The starting design is a 70-residue minibinder with two helices joined by a loop. Its target is the ribonuclease VapC, against which it has no reliably predicted position. Every structure and every verdict on binding here comes from computation, not from measurement.

Target sequence: MLLLDVNVLIYANRLDAVRHEDYRRWVLGVVGGDEPYAVSDFVINGYLRIVTDRRIYKNPTKLEEALLFADGIRNQEHAVVINPGGRHWSIFNDLCRQADAKGKLVPDAYLAALAIEHRCEFISTDRDFGRFPGLRWRRPLG

Starting binder sequence: MTREEKLRRLAEAKPALAIAQARVREGMRRRAYERRNGLPGSSGREQRTADMIAYMRAIDALHAIERLLA

Computed backbone of the complex, before any changes:
């Protein structure tokens, strides 16, 4: 089951992103496909925060547009909303120690632990995810 | 393209986006009803996906015209 990172959602939604059309096609192919995919509210929160932030974008995504996309991804019948379970804290601690996850890497370790606990393949453009032992990670585009 | 033509295209793109938005919202309301009542959502899945794609394309079209007017 695939779990999509924040940057993949951003690139699919921002016309000014590098390879925007390719990321859009890829994301909508996952949403429109037959296989279950994972949705994390932690990722959705990060997406909403970034695309609406005037400090990041001169022309931020309108809040209603961002919320409607997030709702559309989250509310498909084959979308599986995942949350930290009983093993997440232990996996997260181990990843933080193994990767020396400090500061900005701590949220990455959180998402890596979530993907490991739920047996997801994590889809991200961020090479930092290669640091986490036991994480199945790949980029969406070749 | 003249400014008048850009403004005309903007005036067309706004209602098109509103229609696409309403279709996505209706699909989300229907899916929420199905979940609450334990009904399968599979019969409407293709339409919800198609409506989402159309909505995303309508957003891109509107934003492209807005950039030409900036």
């Amino acid at each position: 089951m695939l779990l999509l990172d924040v940057n993949v959602l951003i690139y699919a939604n921002r016309l000014d992103a590098v390879r925007h059309e390719d990321y859009r096609r890829w994301v909508l192919g996952v949403v429109g496909g037959d296989e279950p995919y994972a949705v994390s509210d932690f990722v959705i929160n990060g997406y909403l925060r970034i695309v609406t932030d005037r400090r990041i974008y001169k022309n931020p995504t309108k809040l209603e547009e961002a919320l409607l996309f997030a709702d559309g991804i989250r509310n498909q019948e084959h979308a599986v909303v995942i949350n930290p379970g009983g093993r997440h804290w232990s996996i997260f601690n181990d990843l933080c120690r193994q990767a020396d996850a400090k500061g900005k890497l701590v949220p990455d370790a959180y998402l890596a632990a979530l993907a490991i606990e739920h047996r997801c393949e994590f889809i991200s453009t961020d090479r930092d995810f290669g640091r986490f032992p036991g994480l199945r990670w790949r980029r969406p585009l070749g | 393209m003249t400014r008048e033509e850009k403004l005309r295209r903007l005036a067309e793109a706004k209602p098109a986006l509103a229609i696409a938005q309403a279709r996505v919202r209706e699909g989300m309301r229907r899916r929420a009803y199905e979940r609450r009542n334990g009904l399968p959502g599979s019969s409407g899945r293709e339409q919800r996906t198609a409506d989402m794609i159309a909505y995303m394309r309508a957003i891109d079209a509107l934003h492209a015209i807005e950039r030409l007017l900036a």

All substitutions are in the binder. Each trial is compared with the reference, the best design so far, and only a variant that outranks it passes its substitutions on.

The first trial is Gln21→Ala, in the first helix, where the uncertain starting pose leaves the glutamine without known partners. Predicted affinity increases, and the variant becomes the reference. The binder now takes a definite position, with Ala21 grazing target Leu68. So slight a contact suggests that the benefit lies in removing a longer polar side chain or in stabilizing the helix.

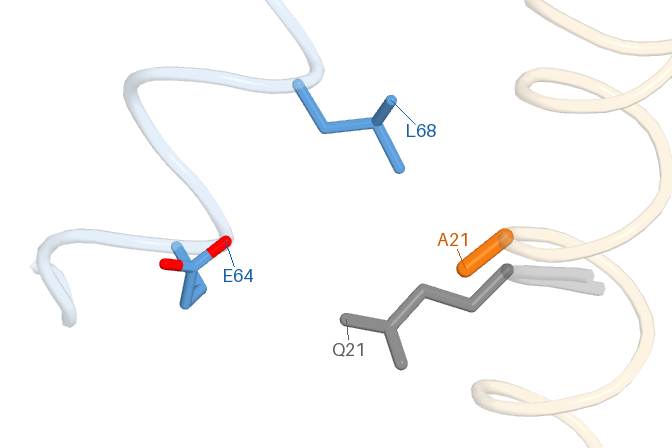
Gln21→Ala, with the old side chain in gray, the new one in orange, and target Glu64 and Leu68 in blue. These views use one predicted model apiece and draw its polar contacts as dashes; the text goes by what most predictions agree on, which may be fewer bonds.

Thr49→Leu + Asp60→Val alters the second helix. Thr49 rests on target Gly32 and hydrogen-bonds to Gln76, while Asp60 lies against target Leu15, hydrogen-bonds to His20 and forms a salt bridge with Arg24. The pair ranks worse, and the binder's placement becomes uncertain. Valine cannot replace the aspartate's polar bonds, a plausible cause, although the leucine may contribute.

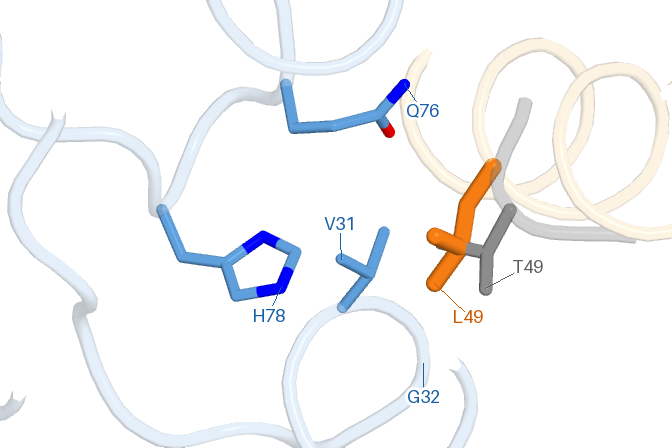
Thr49→Leu beside target Val31, Gly32, Gln76 and His78.

Thr49→Ile, made alone, replaces the same threonine next to target Gly32 and Gln76. Predicted affinity is essentially unchanged, so the reference stands. Isoleucine keeps the Gly32 contact without the hydrogen bond, which therefore appears dispensable.

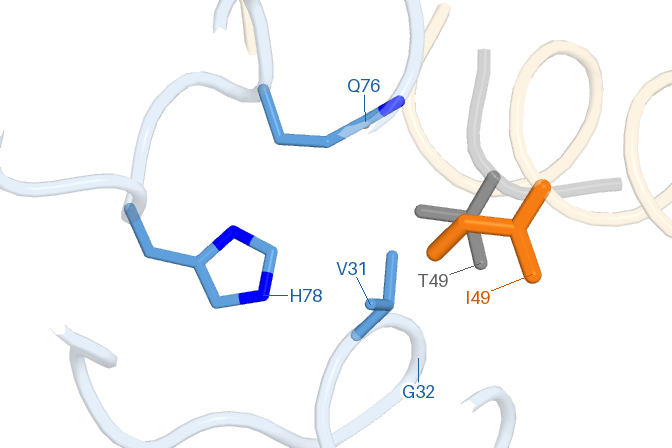
Thr49→Ile with target Val31, Gly32, Gln76 and His78.

In the loop, Gly41→Phe changes a residue that only brushes target Glu77. This variant is predicted to bind worse and has no dependable pose. The loop may need glycine's backbone freedom, or may lack room for a ring.

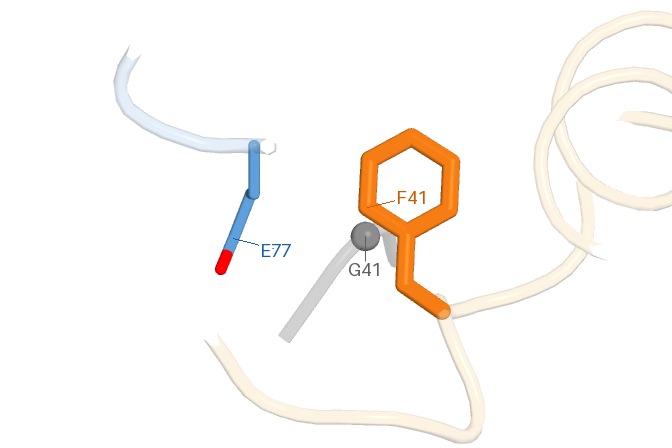
Gly41→Phe near target Glu77, with the variant laid onto the reference pose.

Ala21→Glu + Met28→Asp puts two acids on the first helix, where Ala21 skims target Leu68 and Met28 lies against Leu68 and Asp71. Predicted affinity decreases sharply, and no clear pose remains. Carboxylates probably suit neither the leucine nor the like-charged aspartate, but the two effects cannot be separated.

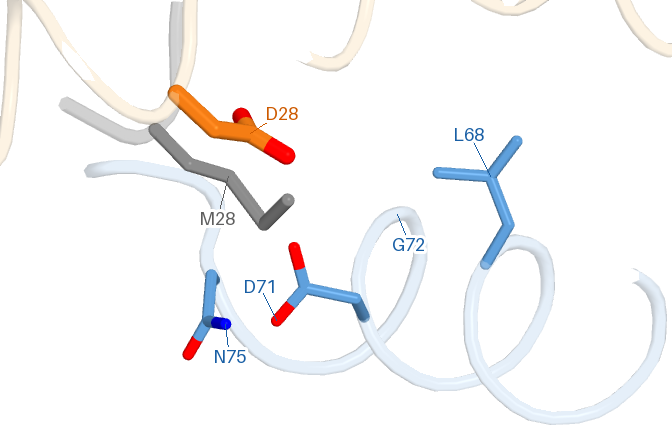
Met28→Asp facing target Leu68, Asp71, Gly72 and Asn75.

Met28→Val exchanges that methionine, on target Leu68 and Asp71, for a short, branched side chain. It ranks better and is kept. Val28 touches target Asp71 and Asn75, and binder Arg31 also comes against Asn75. A compact, uncharged residue seems to let this end of the helix settle more closely.

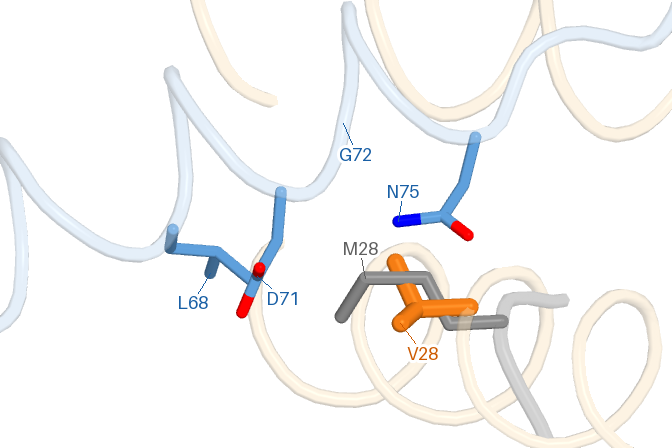
Met28→Val facing target Leu68, Asp71, Gly72 and Asn75.

Arg45→Asn + Ile53→Ala shortens two side chains of the second helix. Arg45 hydrogen-bonds to the target backbone at Gly33 and Asp34, pairs with the Asp34 charge and leans on His78; Ile53 meets target Leu28. Predicted affinity increases, and both substitutions carry forward. Asn45 lies against target Glu77 and bonds to its backbone, while Ala53 still reaches Leu28. Binder Met56 gains target Ala12, binder Arg57 approaches the like charge of target Arg24, and binder Arg67 loses its packing against target Leu15. These scattered changes suggest that the helix reseats itself, through either substitution or both.

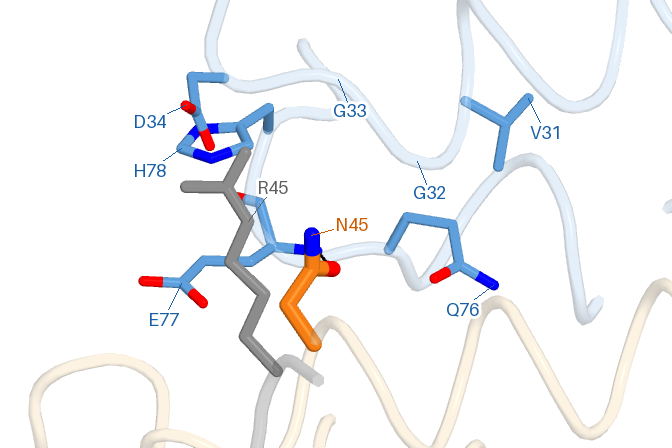
Arg45→Asn among target residues Val31 to Asp34 and Gln76 to His78.

In Thr49→Ile + His63→Met, the threonine touches target Gly32 and the histidine hydrogen-bonds to target Glu65. The variant is predicted to bind better and becomes the reference. Ile49 fits against target Val31, Gly32 and Gln76, Met63 against target Arg14 and Leu15, and binder Arg57 now rests on target Arg24. Broader nonpolar packing is the likely gain. The earlier neutral result for Ile49 points toward the methionine, but it came from a different background.

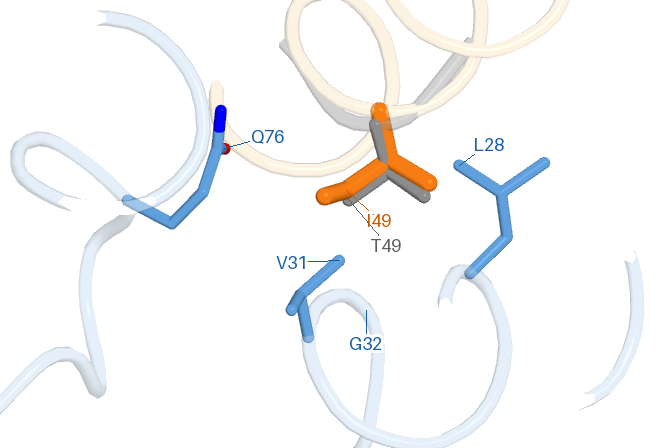
Thr49→Ile beside target Leu28, Val31, Gly32 and Gln76.

Asn45→Arg returns the original residue to the place where asparagine holds target Glu77 by packing and a backbone hydrogen bond. It ranks far worse, and the binder cannot be placed with confidence. In this background, the longer side chain may not fit the way the helix sits.

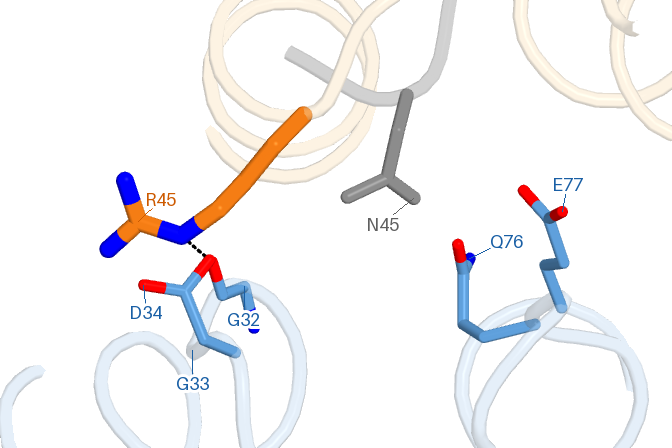
Asn45→Arg with target Gly32, Gly33, Asp34, Gln76 and Glu77.

Met63→Leu replaces the side chain lying on target Arg14 and Leu15. The ranking hardly moves, and methionine stays. Leucine touches target Asn59 instead, apparently trading one contact patch for another of similar worth.

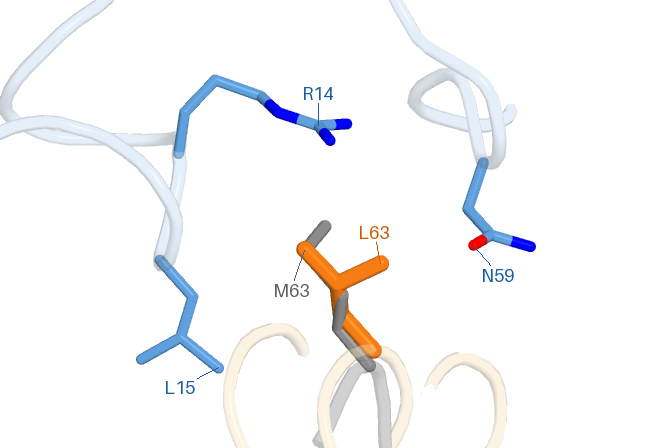
Met63→Leu near target Arg14, Leu15 and Asn59.

Arg25→Tyr + Ile59→Arg involves both helices, with Arg25 resting on target Leu68 and Ile59 on target Glu65. Predicted affinity decreases greatly. Tyr25 scarcely reaches Leu68, while Arg59 lies against target Asn13 and bonds to the backbone there and at Ala12. Binder Arg31 and Arg57 lose their packing on target Asn75 and Arg24, respectively. The new hydrogen bonds seem not to repay the lost packing.

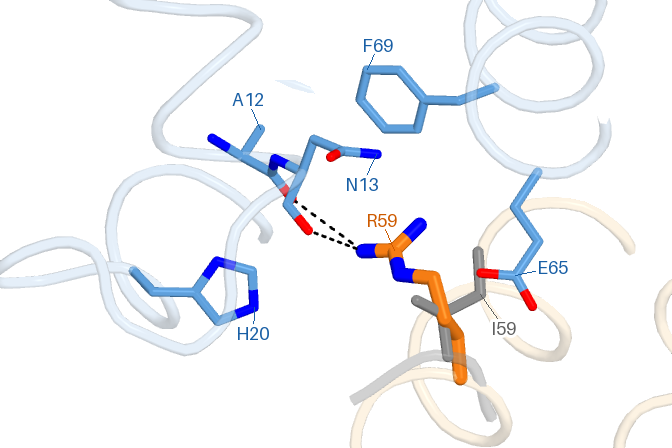
Ile59→Arg among target Ala12, Asn13, His20, Glu65 and Phe69.

Arg25→Met + Arg48→Ile removes two arginines, the first against target Leu68 and the second at the fringe of target Asn75, Gln76 and Glu77. The variant is predicted to bind far worse. Met25 only grazes Leu68, and Ile48 only Gln76. Binder Arg31 gains target Glu77, but binder Asn45 and Ile49 lose their packing on Glu77 and Gln76. Looser cover of Leu68 is shared with the preceding trial and may matter, although neither trial isolates position 25.

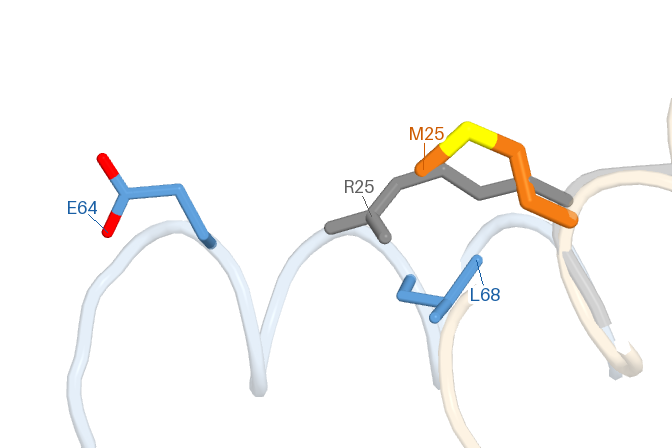
Arg25→Met beside target Glu64 and Leu68.

Arg57→Gln takes the charge from a residue lying against target Arg24. Predicted affinity stays about level, and the arginine is retained. Glutamine makes only faint contact with Arg24, so relief of repulsion may offset lost packing.

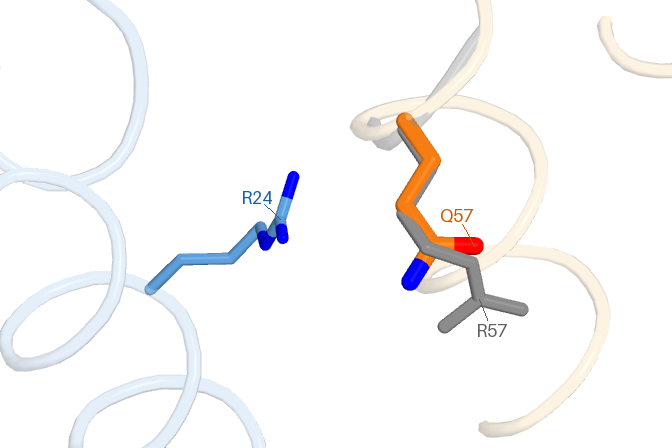
Arg57→Gln opposite target Arg24.

Tyr55→Asp replaces a second-helix residue that covers target Leu68 and hydrogen-bonds to the backbone of Glu65. It ranks far worse, with no settled pose. Aspartate probably cannot fill either role, and it brings negative charge toward an acidic stretch of the target.

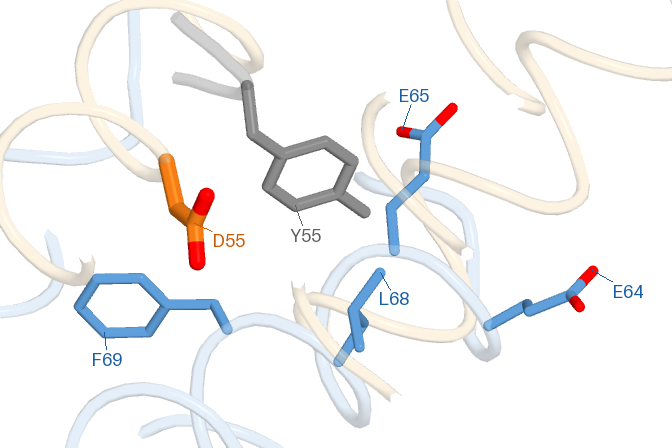
Tyr55→Asp near target Glu64, Glu65, Leu68 and Phe69, with the variant laid onto the reference pose.

Ala32→Glu + Asn45→Arg + Arg67→Met spans both helices. Ala32 has no steady partner, Asn45 holds target Glu77, and Arg67 lightly touches target Leu15, Asp16 and Asn59. Predicted affinity increases, and all three substitutions enter the reference. Glu32 brushes target Asn75, Arg45 bonds to the target backbone at Gly32 and Gly33 while lying on Glu77, and Met67 rests on target Asp16. Binder Ile59 loses its packing on target Glu65. Since Asn45→Arg alone ranks far worse against the same reference, one or both companions must make the difference, though the contacts do not show how.

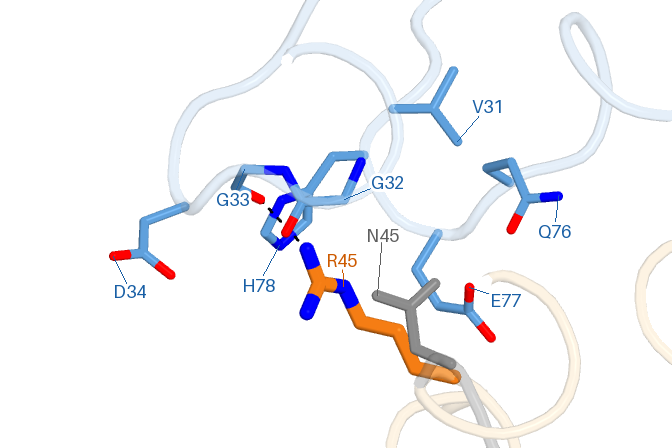
Asn45→Arg among target residues Val31 to Asp34 and Gln76 to His78.

Arg57→Tyr + Asp60→Asn + Met63→Trp changes successive turns of the second helix. Arg57 sits near target Arg24, Asp60 engages target Leu15, His20 and Arg24, and Met63 lies on target Arg14 and Leu15. The variant is predicted to bind much worse. Tyr57 hardly meets Arg24. Asn60 keeps Leu15 and the His20 bond and adds bonds to the target backbone at Asn13 and Leu15, but forms no salt bridge. Trp63 spreads over target Leu15, Asp16 and Asn59, while binder Met67 and Leu17 lose target Asp16 and Glu65, respectively. The missing charge pair and the bulk of tryptophan are both plausible causes.

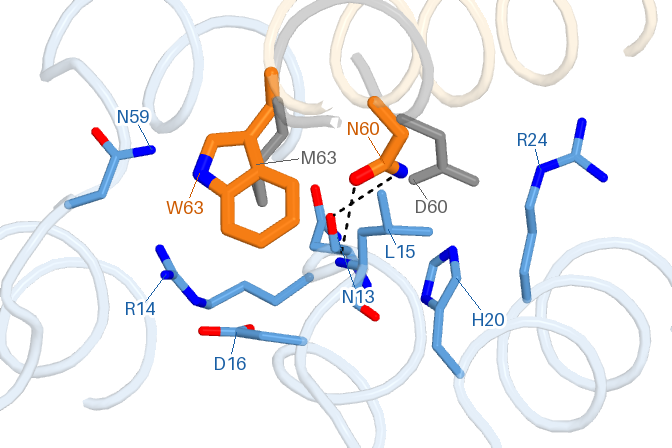
Met63→Trp and Asp60→Asn with target Asn13 to Asp16, His20, Arg24 and Asn59.

The best design overall carries Gln21→Ala + Met28→Val + Ala32→Glu + Thr49→Ile + Ile53→Ala + His63→Met + Arg67→Met, with position 45 back at its original arginine. It ranks far better than the start, and its interface is predicted with confidence.

Final binder sequence: MTREEKLRRLAEAKPALAIAAARVREGVRRREYERRNGLPGSSGREQRIADMAAYMRAIDALMAIEMLLA

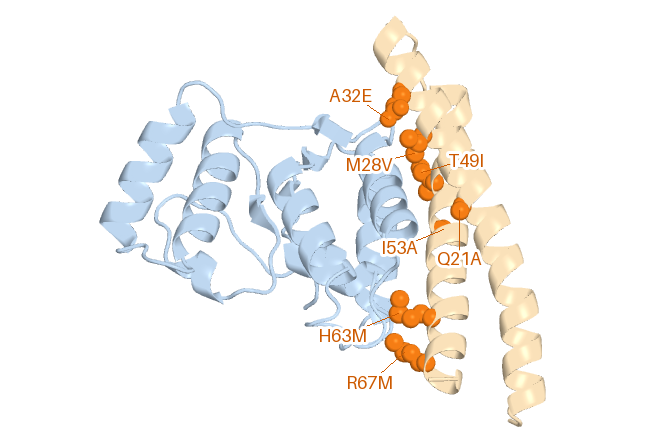
The final complex, with the target in pale blue, the binder in pale orange and the side chains that differ from the start as orange spheres.

The predictions favor a binder that covers the target's nonpolar helical surface. Binder Val24, Arg25 and Tyr55 lie over target Leu68; Met52, Tyr55 and Met56 meet target Phe69; and Ala53 and Met56 meet target Leu28. Small, uncharged side chains suit binder positions 21 and 28, and the better designs carry medium-sized nonpolar ones at 49, 63 and 67. Polar contacts border this core, with binder Asp60 engaging target His20 and Arg24, Glu66 pairing with target Lys62, and Arg35 bonding to target Asn75. Binder position 45 donates hydrogen bonds to the target backbone, through asparagine or arginine depending on the rest of the sequence.

The predictions disfavor aspartate in place of binder Tyr55 and phenylalanine in place of the loop's Gly41. On the less direct evidence of combined substitutions, they also argue against acids at 21 and 28 and against giving up Arg25 or the charge of Asp60.